The target is flagellar assembly factor FliW from Cohnella.

Target sequence: MLNGFNDRVFHFKGSVLGFDQFDDFKFFAAEENPSFGYLESVEDPSVGFVAVSPFHFFSGYQFEIEEKVKDELKLVKPEEVLVLSIIHVKNPFTESTVNLMAPLIINVTNNQGRQMILTQPSMYGTKEKLLVPSSKEGGEDAC

Starting nanobody, numbered sequentially along the chain: DVQLVESGGGLVQPGGSLRLSCAASESIARYLFLAWYRQGPGEQRELVAVIIGRDITSYADSVKGRFTISRDNAKNMVYLLMSNLRPEDTAVYYCNRLGATPWGQGTQVTVSS

Backbone model:
């Protein structure tokens, strides 16, 4: 549940691909859907991206965190880890995709994070579909 | 519980324009997703437009280039500016927090010659 991380500033030190000139992002949890959040650059508030906790949408999603990443982020225990996946918002929104190949790894005890590229990408892609159509709740509902 | 009340619908000729408004009973600044849906006669409700955070927007293919969603957090308002309206845009339009219940009453838009 991402609500506990609302208003935190995560420190990525330029490691987020496509946003390498931005070090720090403020996190906003989506109150209406706690699997979603928004990361807004502290340096330039006009810059930001949408992210999800991938485990809600991809129940088999798993990977090993590289030792160099654990050392860099000072990760000691599994419960210190927050994983977020960047959403590529599409038109229409129902075609939006999730980058499961390059998760954001965050140590919640010190708010240090980085984007890590998975070494075995054949299981996960950069454009995994976020939404599966459902007719039970009025169709095009996202989240 | 925030309540979202839609207004601004009406009868308009093809090619015309209309601005829908959605008034919230409390601050919308805390909501990441705000959206407009529509439901035509005998149809399922479809997502028309979504605004995410300050200015990230997405539109259904059928309205892209003709409709504009916006939000004004200071006034607790969500808007849908509709231009170049077509008969197939006839529907009840709903403002909603993406994936949230309950739905409002909606506002009827009718496009007819």
């Amino acid at each position: 549940m991402l609500n506990g991380f609302n208003d935190r500033v995560f420190h990525f030190k330029g490691s987020v691909l496509g946003f390498d000139q931005f070090d720090d992002f403020k996190f906003f949890a989506a109150e209406e859907n706690p699997s979603f959040g928004y990361l807004e650059s502290v340096e330039d508030p006009s810059v930001g991206f949408v992210a999800v906790s991938p485990f809600h949408f991809f129940s088999g999603y798993q990977f090993e965190i590289e030792e160099k990443v654990k050392d860099e982020l000072k990760l000691v225990k599994p419960e210190e880890v927050l994983v977020l996946s960047i959403i590529h918002v599409k038109n229409p929104f129902t075609e939006s995709t999730v980058n499961l190949m390059a998760p954001l790894i965050i140590n919640v005890t010190n708010n240090q994070g980085r984007q890590m590229i998975l070494t075995q990408p054949s299981m996960y892609g950069t454009k995994e579909k976020l939404l599966v159509p459902s007719s039970k709740e009025g169709g095009e509902d996202a989240c | 519980d925030v309540q979202l009340v839609e207004s601004g619908g009406g009868l308009v000729q093809p090619g015309g324009s209309l601005r829908l408004s959605c008034a919230a009973s409390e601050s919308i600044a805390r909501y990441l997703f705000l959206a407009w849906y529509r439901q035509g006669p005998g149809e399922q409700r479809e997502l028309v437009a979504v605004i995410i955070g300050r200015d990230i927007t997405s539109y259904a293919d059928s309205v892209k280039g003709r409709f504009t969603i916006s939000r004004d957090n200071a006034k607790n308002m969500v808007y849908l500016l509709m231009s170049n309206l077509r008969p197939e845009d006839t529907a009840v339009y709903y403002c909603n927090r993406l994936g949230a219940t309950p739905w409002g009453q909606g506002t009827q838009v009718t496009v007819s010659s």

All structures and binding effects described here are computed, and none has been measured experimentally.

What happens on changing the binder's serine 58 to threonine and leucine 98 to tryptophan? Ser58 in CDR2 hydrogen-bonds to target Asn91 and the backbone of Lys90 and Phe93; both it and Leu98 in CDR3 lie against Phe93.

Result: Predicted affinity falls, so the starting design remains the current lead. No reliable binding pose emerges, perhaps because larger side chains crowd target Phe93, but neither substitution can be blamed alone.

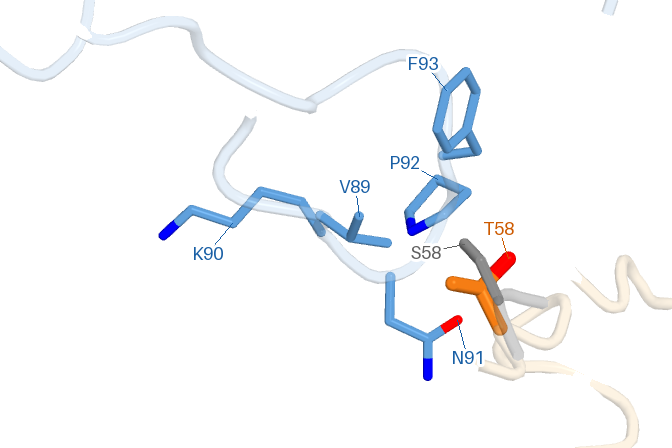
Serine 58 (gray) to threonine (orange), with target Lys90, Asn91 and Phe93 (blue). Each close-up shows one of several predicted models, with close polar atoms joined by dashes; the discussion ignores those that don't recur across predictions.

How does changing only the binder's leucine 98 to valine, beside target Phe93, affect the design?

Result: Predicted affinity is far lower, and the mutant cannot be placed with confidence. Valine is shorter and branches nearer the backbone, so it may meet the aromatic ring poorly.

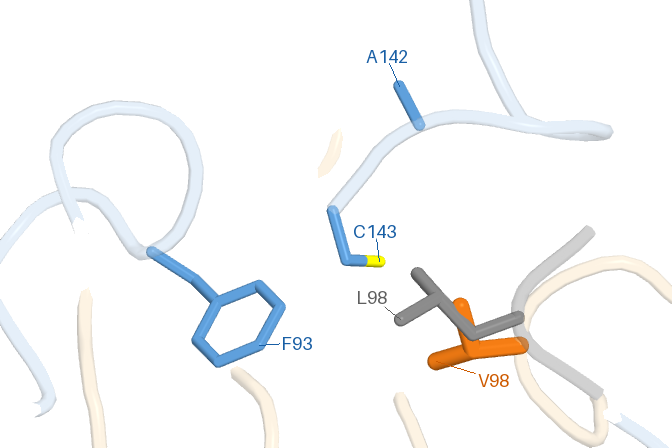
Leucine 98 to valine, near target Phe93.

What about changing the binder's leucine 98 to isoleucine, at the same contact with target Phe93?

Result: This mutant also greatly underperforms in silico, with no dependable pose. The two residues are hydrophobic isomers, which suggests that side-chain shape matters here.

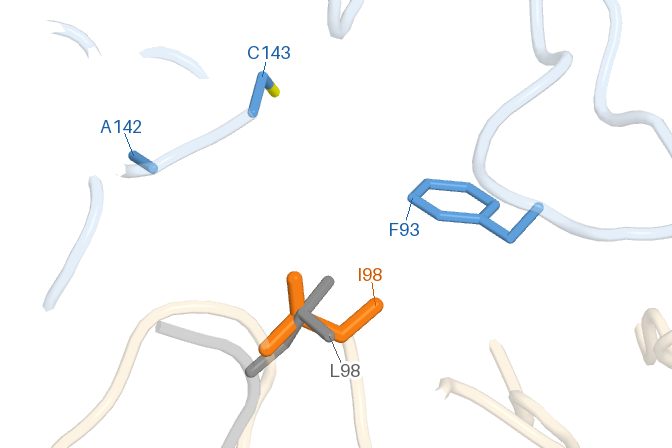
Leucine 98 to isoleucine, near target Phe93.

Leu32 in CDR1 rests against target Ala30, Gly37 and Tyr38, and its backbone hydrogen-bonds to Glu32. What follows from changing leucine 32 to methionine?

Result: Predicted affinity is about unchanged, and the substitution is not kept. Met32 touches target Phe28 and Tyr38, while binder Ile56 loses its Tyr38 contact. The flexible chain seems to trade one set of contacts for a comparable one.

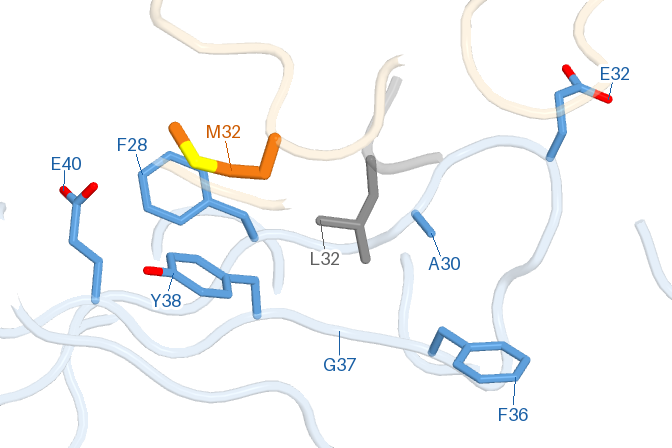
Leucine 32 to methionine, with target Phe28, Ala30, Gly37 and Tyr38.

Phe33 in CDR1 nestles against target Glu32, Phe36 and Phe93, and its backbone hydrogen-bonds to Glu32. What does changing phenylalanine 33 to isoleucine do?

Result: The mutant is predicted to bind worse, and its placement is uncertain. A smaller, branched chain probably cannot replace a flat ring among aromatic neighbours.

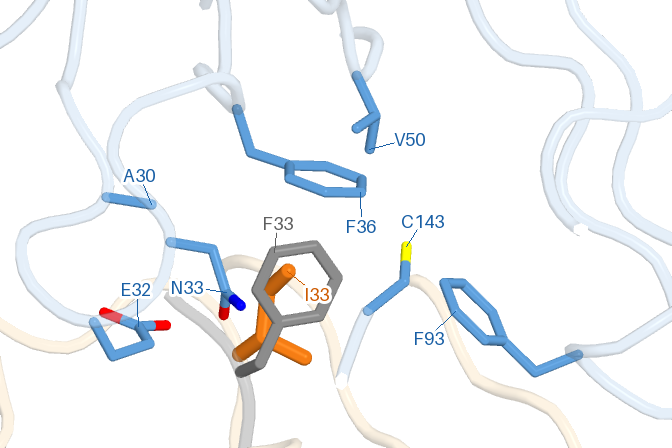
Phenylalanine 33 to isoleucine, with target Glu32, Phe36 and Phe93.

What is the effect of changing the binder's serine 58 to glycine, where it hydrogen-bonds to target Lys90, Asn91 and Phe93?

Result: Predicted affinity falls sharply, and no convincing complex is found. Losing the hydroxyl likely removes those bonds, and glycine may also loosen the backbone.

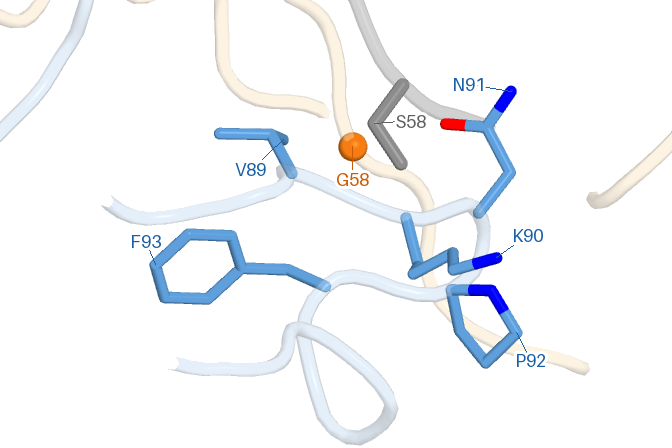
Serine 58 to glycine, beside target Lys90, Asn91 and Phe93.

The backbone of Tyr59 in CDR2 hydrogen-bonds to target Asn91, while binder Leu98 meets target Phe93. How does tyrosine 59 to histidine fare alongside leucine 98 to isoleucine?

Result: The pair is expected to reduce affinity. The loss is milder than with Ile98 alone, so His59 may compensate in part, but there is no trustworthy pose to show how.

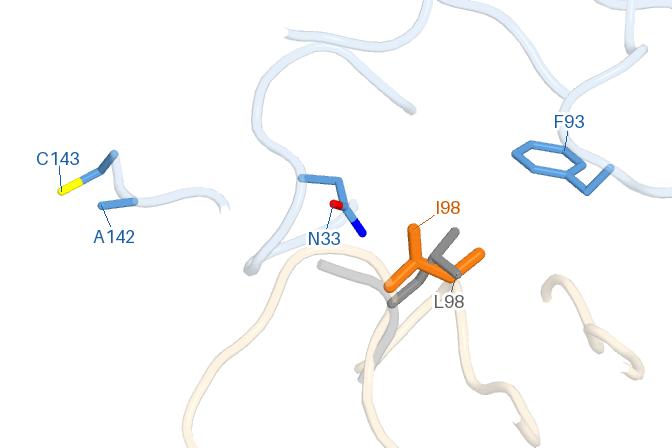
Leucine 98 to isoleucine, with target Asn33 and Phe93.

Binder Phe33 touches target Glu32, Phe36 and Phe93, and binder Ser58 bonds to the loop bearing Phe93. What comes of combining phenylalanine 33 to isoleucine with serine 58 to glutamine?

Result: Predicted affinity is much lower, with the binding mode unresolved. Ile33 alone costs less, suggesting that glutamine adds to the loss, perhaps by overreaching serine's hydrogen-bond partners.

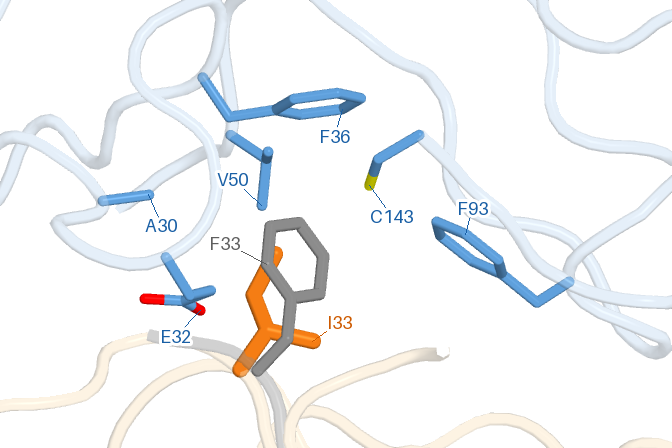
Phenylalanine 33 to isoleucine, overlaid on the earlier design's pose, with target Phe36 and Phe93.

Ile52 in CDR2 sits against target Val89 and Phe93. How does the design respond to changing isoleucine 52 to leucine?

Result: It is predicted to bind far worse and has no well-defined pose. Moving the branch point preserves hydrophobicity but may spoil a close fit.

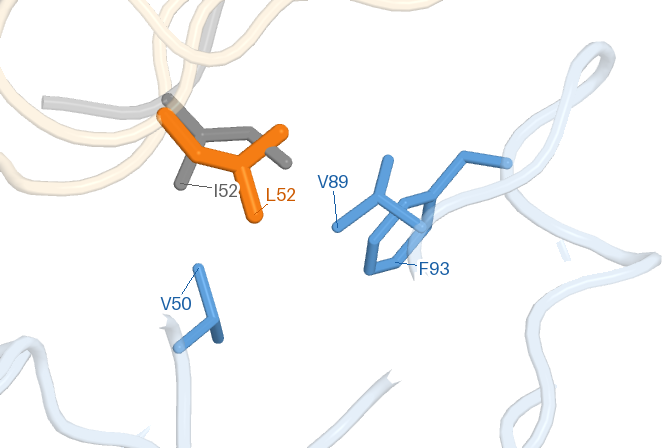
Isoleucine 52 to leucine, with target Val50, Val89 and Phe93.

Arg30 in CDR1 lies along target Glu31 and forms a salt bridge with it. What happens on changing arginine 30 to threonine?

Result: The mutant underperforms in silico. Its contacts are uncertain, but a short, neutral side chain presumably forfeits the attraction to this acidic patch.

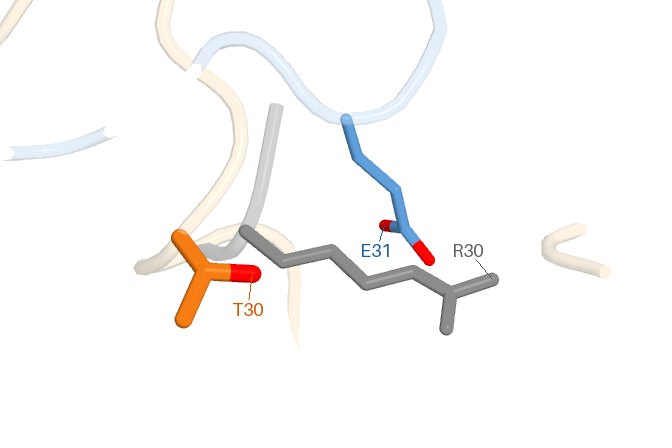
Arginine 30 to threonine, beside target Glu31.

Binder Arg30 pairs with target Glu31, and binder Phe33 meets target Glu32, Phe36 and Phe93. What do arginine 30 to tyrosine and phenylalanine 33 to arginine do together? That question is easier after a single substitution at those Phe33 contacts: how does phenylalanine 33 to lysine fare alone?

Result: Lysine is expected to reduce affinity greatly, and yields no credible pose. Burying a charge among aromatic rings is probably costly, even with target Glu32 nearby.

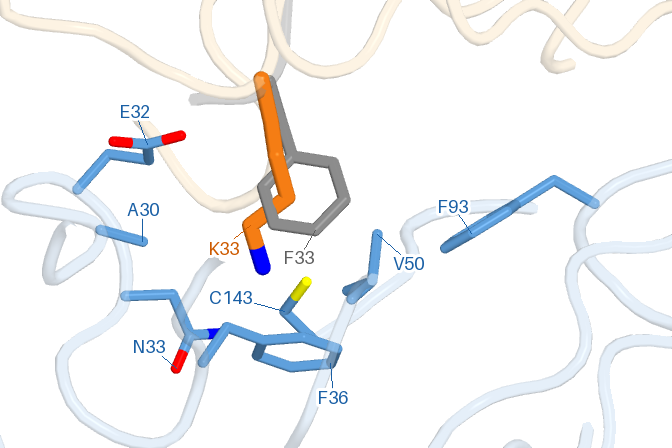
Phenylalanine 33 to lysine, overlaid on the earlier design's pose, with target Glu32, Phe36 and Phe93.

What, then, of the binder's arginine 30 to tyrosine with phenylalanine 33 to arginine, at the salt bridge and the aromatic cluster respectively?

Result: Predicted affinity falls steeply, leaving the complex poorly defined. Both the lost ion pair and a charge in place of the ring could contribute, and their shares cannot be separated.

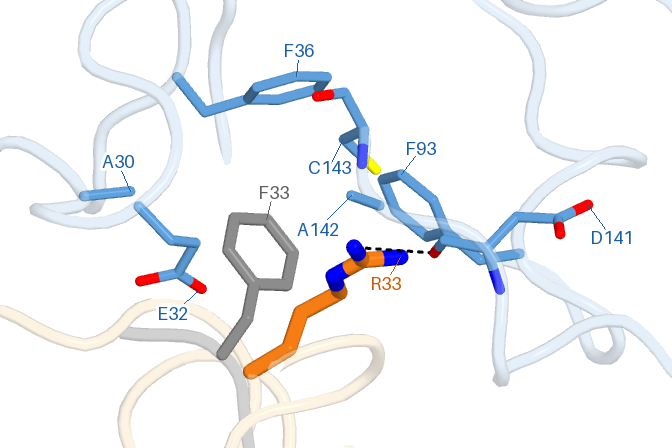
Phenylalanine 33 to arginine, with target Glu32, Phe36 and Phe93.

Gly53 in CDR2 makes no consistent contact with the target. What does changing glycine 53 to alanine do?

Result: Predicted affinity rises, and this mutant becomes the current lead. Ala53 rests against target Tyr38. Its methyl group probably fills a small gap by the ring and may also steady the loop.

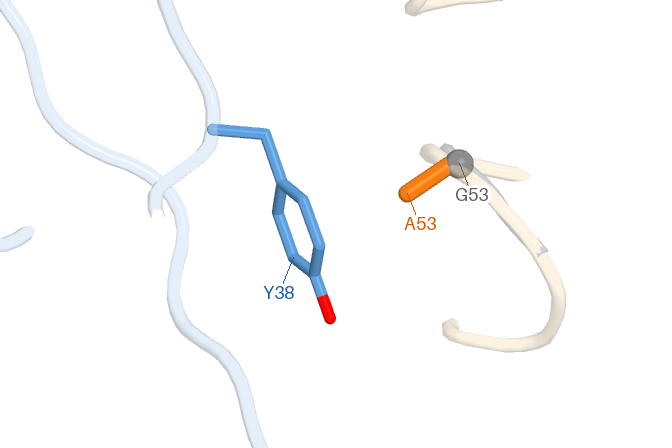
Glycine 53 to alanine, beside target Tyr38.

In the current lead, Ser58 touches target Phe93 and hydrogen-bonds to the backbone of Lys90 and Phe93. How does serine 58 to glutamate compare?

Result: The mutant is predicted to bind much worse and cannot be positioned reliably. A long, charged side chain that ordinarily donates no hydrogen bond seems ill suited to a site fitted to a small hydroxyl.

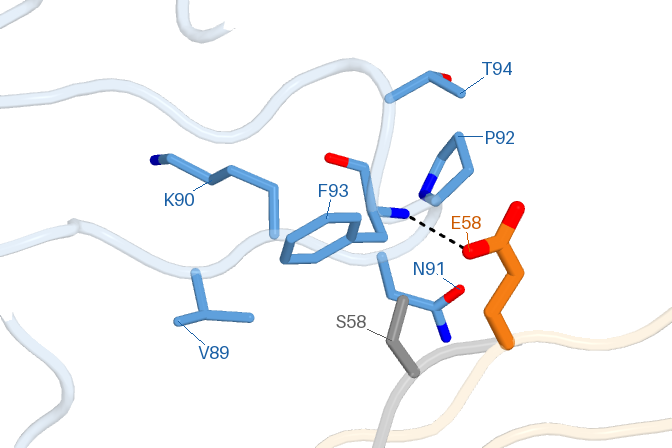
Serine 58 to glutamate, with target Lys90, Asn91 and Phe93.

Arg54 in CDR2 forms a salt bridge with target Glu40 and a hydrogen bond to the Pro45 backbone; Arg97 in CDR3 grazes target Glu32. What follows from arginine 54 to methionine plus arginine 97 to aspartate?

Result: Predicted affinity is far lower than the current lead's, with no clear binding mode. Removing positive charges and adding a negative one near target glutamates may be responsible, though neither substitution is tested alone.

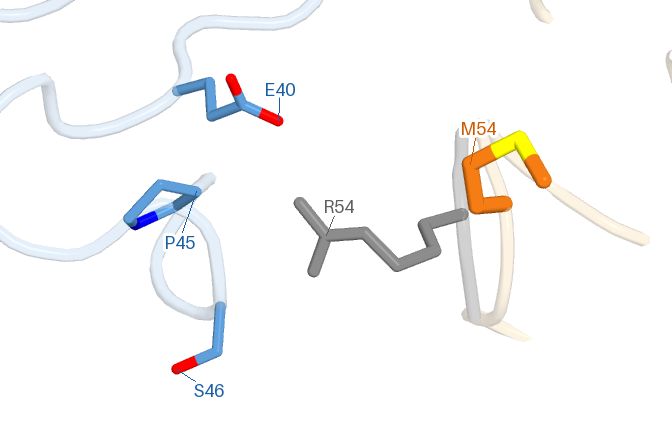
Arginine 54 to methionine, with target Glu40 and Pro45.

In CDR2, Ile56 leans on target Tyr38 and Val89, and Thr57 just reaches target Asn91. What is the effect of isoleucine 56 to valine with threonine 57 to valine?

Result: The mutant underperforms the current lead in silico. Val56 keeps target Val89 but loses Tyr38, Val57 still brushes Asn91, and binder Ile52 gains contact with target Val50. Reduced packing might explain the decline, as might the loss of threonine's hydroxyl.

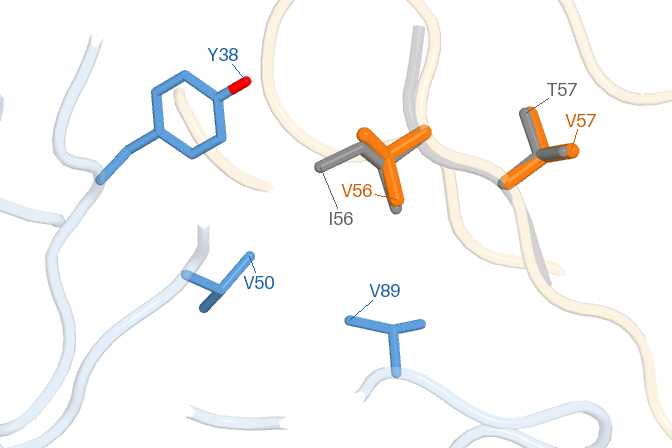
Isoleucine 56 to valine and threonine 57 to valine, with target Tyr38, Val50 and Val89.

Tyr31 in CDR1 makes only glancing contact with target Glu31 and Glu32. How does changing tyrosine 31 to histidine play out?

Result: Predicted affinity holds roughly steady, and the current lead stays. His31 packs against both glutamates and hydrogen-bonds to Glu32. Binder Arg30 moves its salt bridge from target Glu31 to Asp7 and gains a backbone-to-backbone hydrogen bond with Glu31. The cost of stripping water from these polar groups may offset the added contacts.

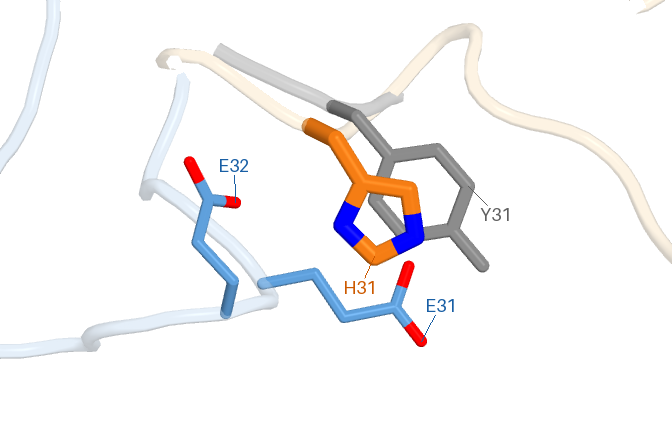
Tyrosine 31 to histidine, beside target Glu31 and Glu32.

Binder Tyr31 skims target Glu31 and Glu32, while Ala100 in CDR3 has no persistent target contact. What comes of tyrosine 31 to valine with alanine 100 to glycine?

Result: Predicted affinity is higher, and both substitutions are kept. Val31 still only skims the glutamates, and Gly100 makes no lasting contact. Elsewhere, binder Leu98 regains its packing against target Phe93, and binder Arg30 switches its salt bridge to target Asp7 while bonding backbone to backbone with Glu31. The benefit may be indirect, but the same Arg30 shift brings no net gain with His31, and neither substitution can be credited alone.

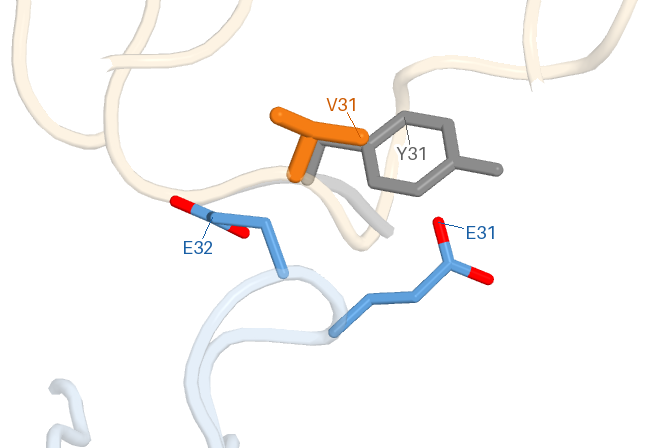
Tyrosine 31 to valine, beside target Glu31 and Glu32.

The best design overall carries tyrosine 31 to valine, glycine 53 to alanine and alanine 100 to glycine. It is predicted to bind far better than the starting nanobody, and its interface is modelled with moderate confidence.

Final sequence: DVQLVESGGGLVQPGGSLRLSCAASESIARVLFLAWYRQGPGEQRELVAVIIARDITSYADSVKGRFTISRDNAKNMVYLLMSNLRPEDTAVYYCNRLGGTPWGQGTQVTVSS

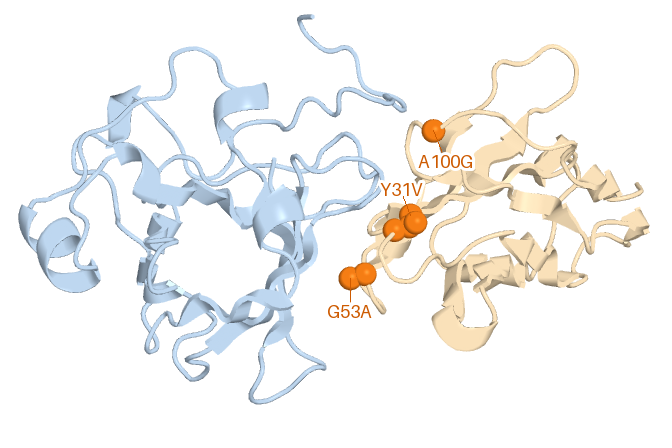
The final complex, with FliW pale blue, the nanobody pale orange and side chains that differ from the start as orange spheres.

The predictions favor a binder that surrounds FliW's Phe93 with closely fitted hydrophobic side chains, here Phe33, Val50, Ile52 and Leu98. Among the residues tried, they prefer an aromatic ring at 33, isoleucine at 52 and leucine at 98. The target loop from Lys90 to Phe93 is best matched by the small hydroxyl of binder Ser58, supported by the backbone of Tyr59. Target Tyr38 suits nonpolar partners: leucine or methionine at binder position 32, and alanine over glycine at 53.

Near the target's acidic residues, the predictions favor keeping binder Arg30 and, less certainly, Arg54 and Arg97. Binder Val31 and Gly100 are supported only as a pair. The predictions argue against a charge at 33, enlarging or removing the side chain at 58, placing valines at both 56 and 57, and treating leucine and isoleucine as interchangeable around target Phe93.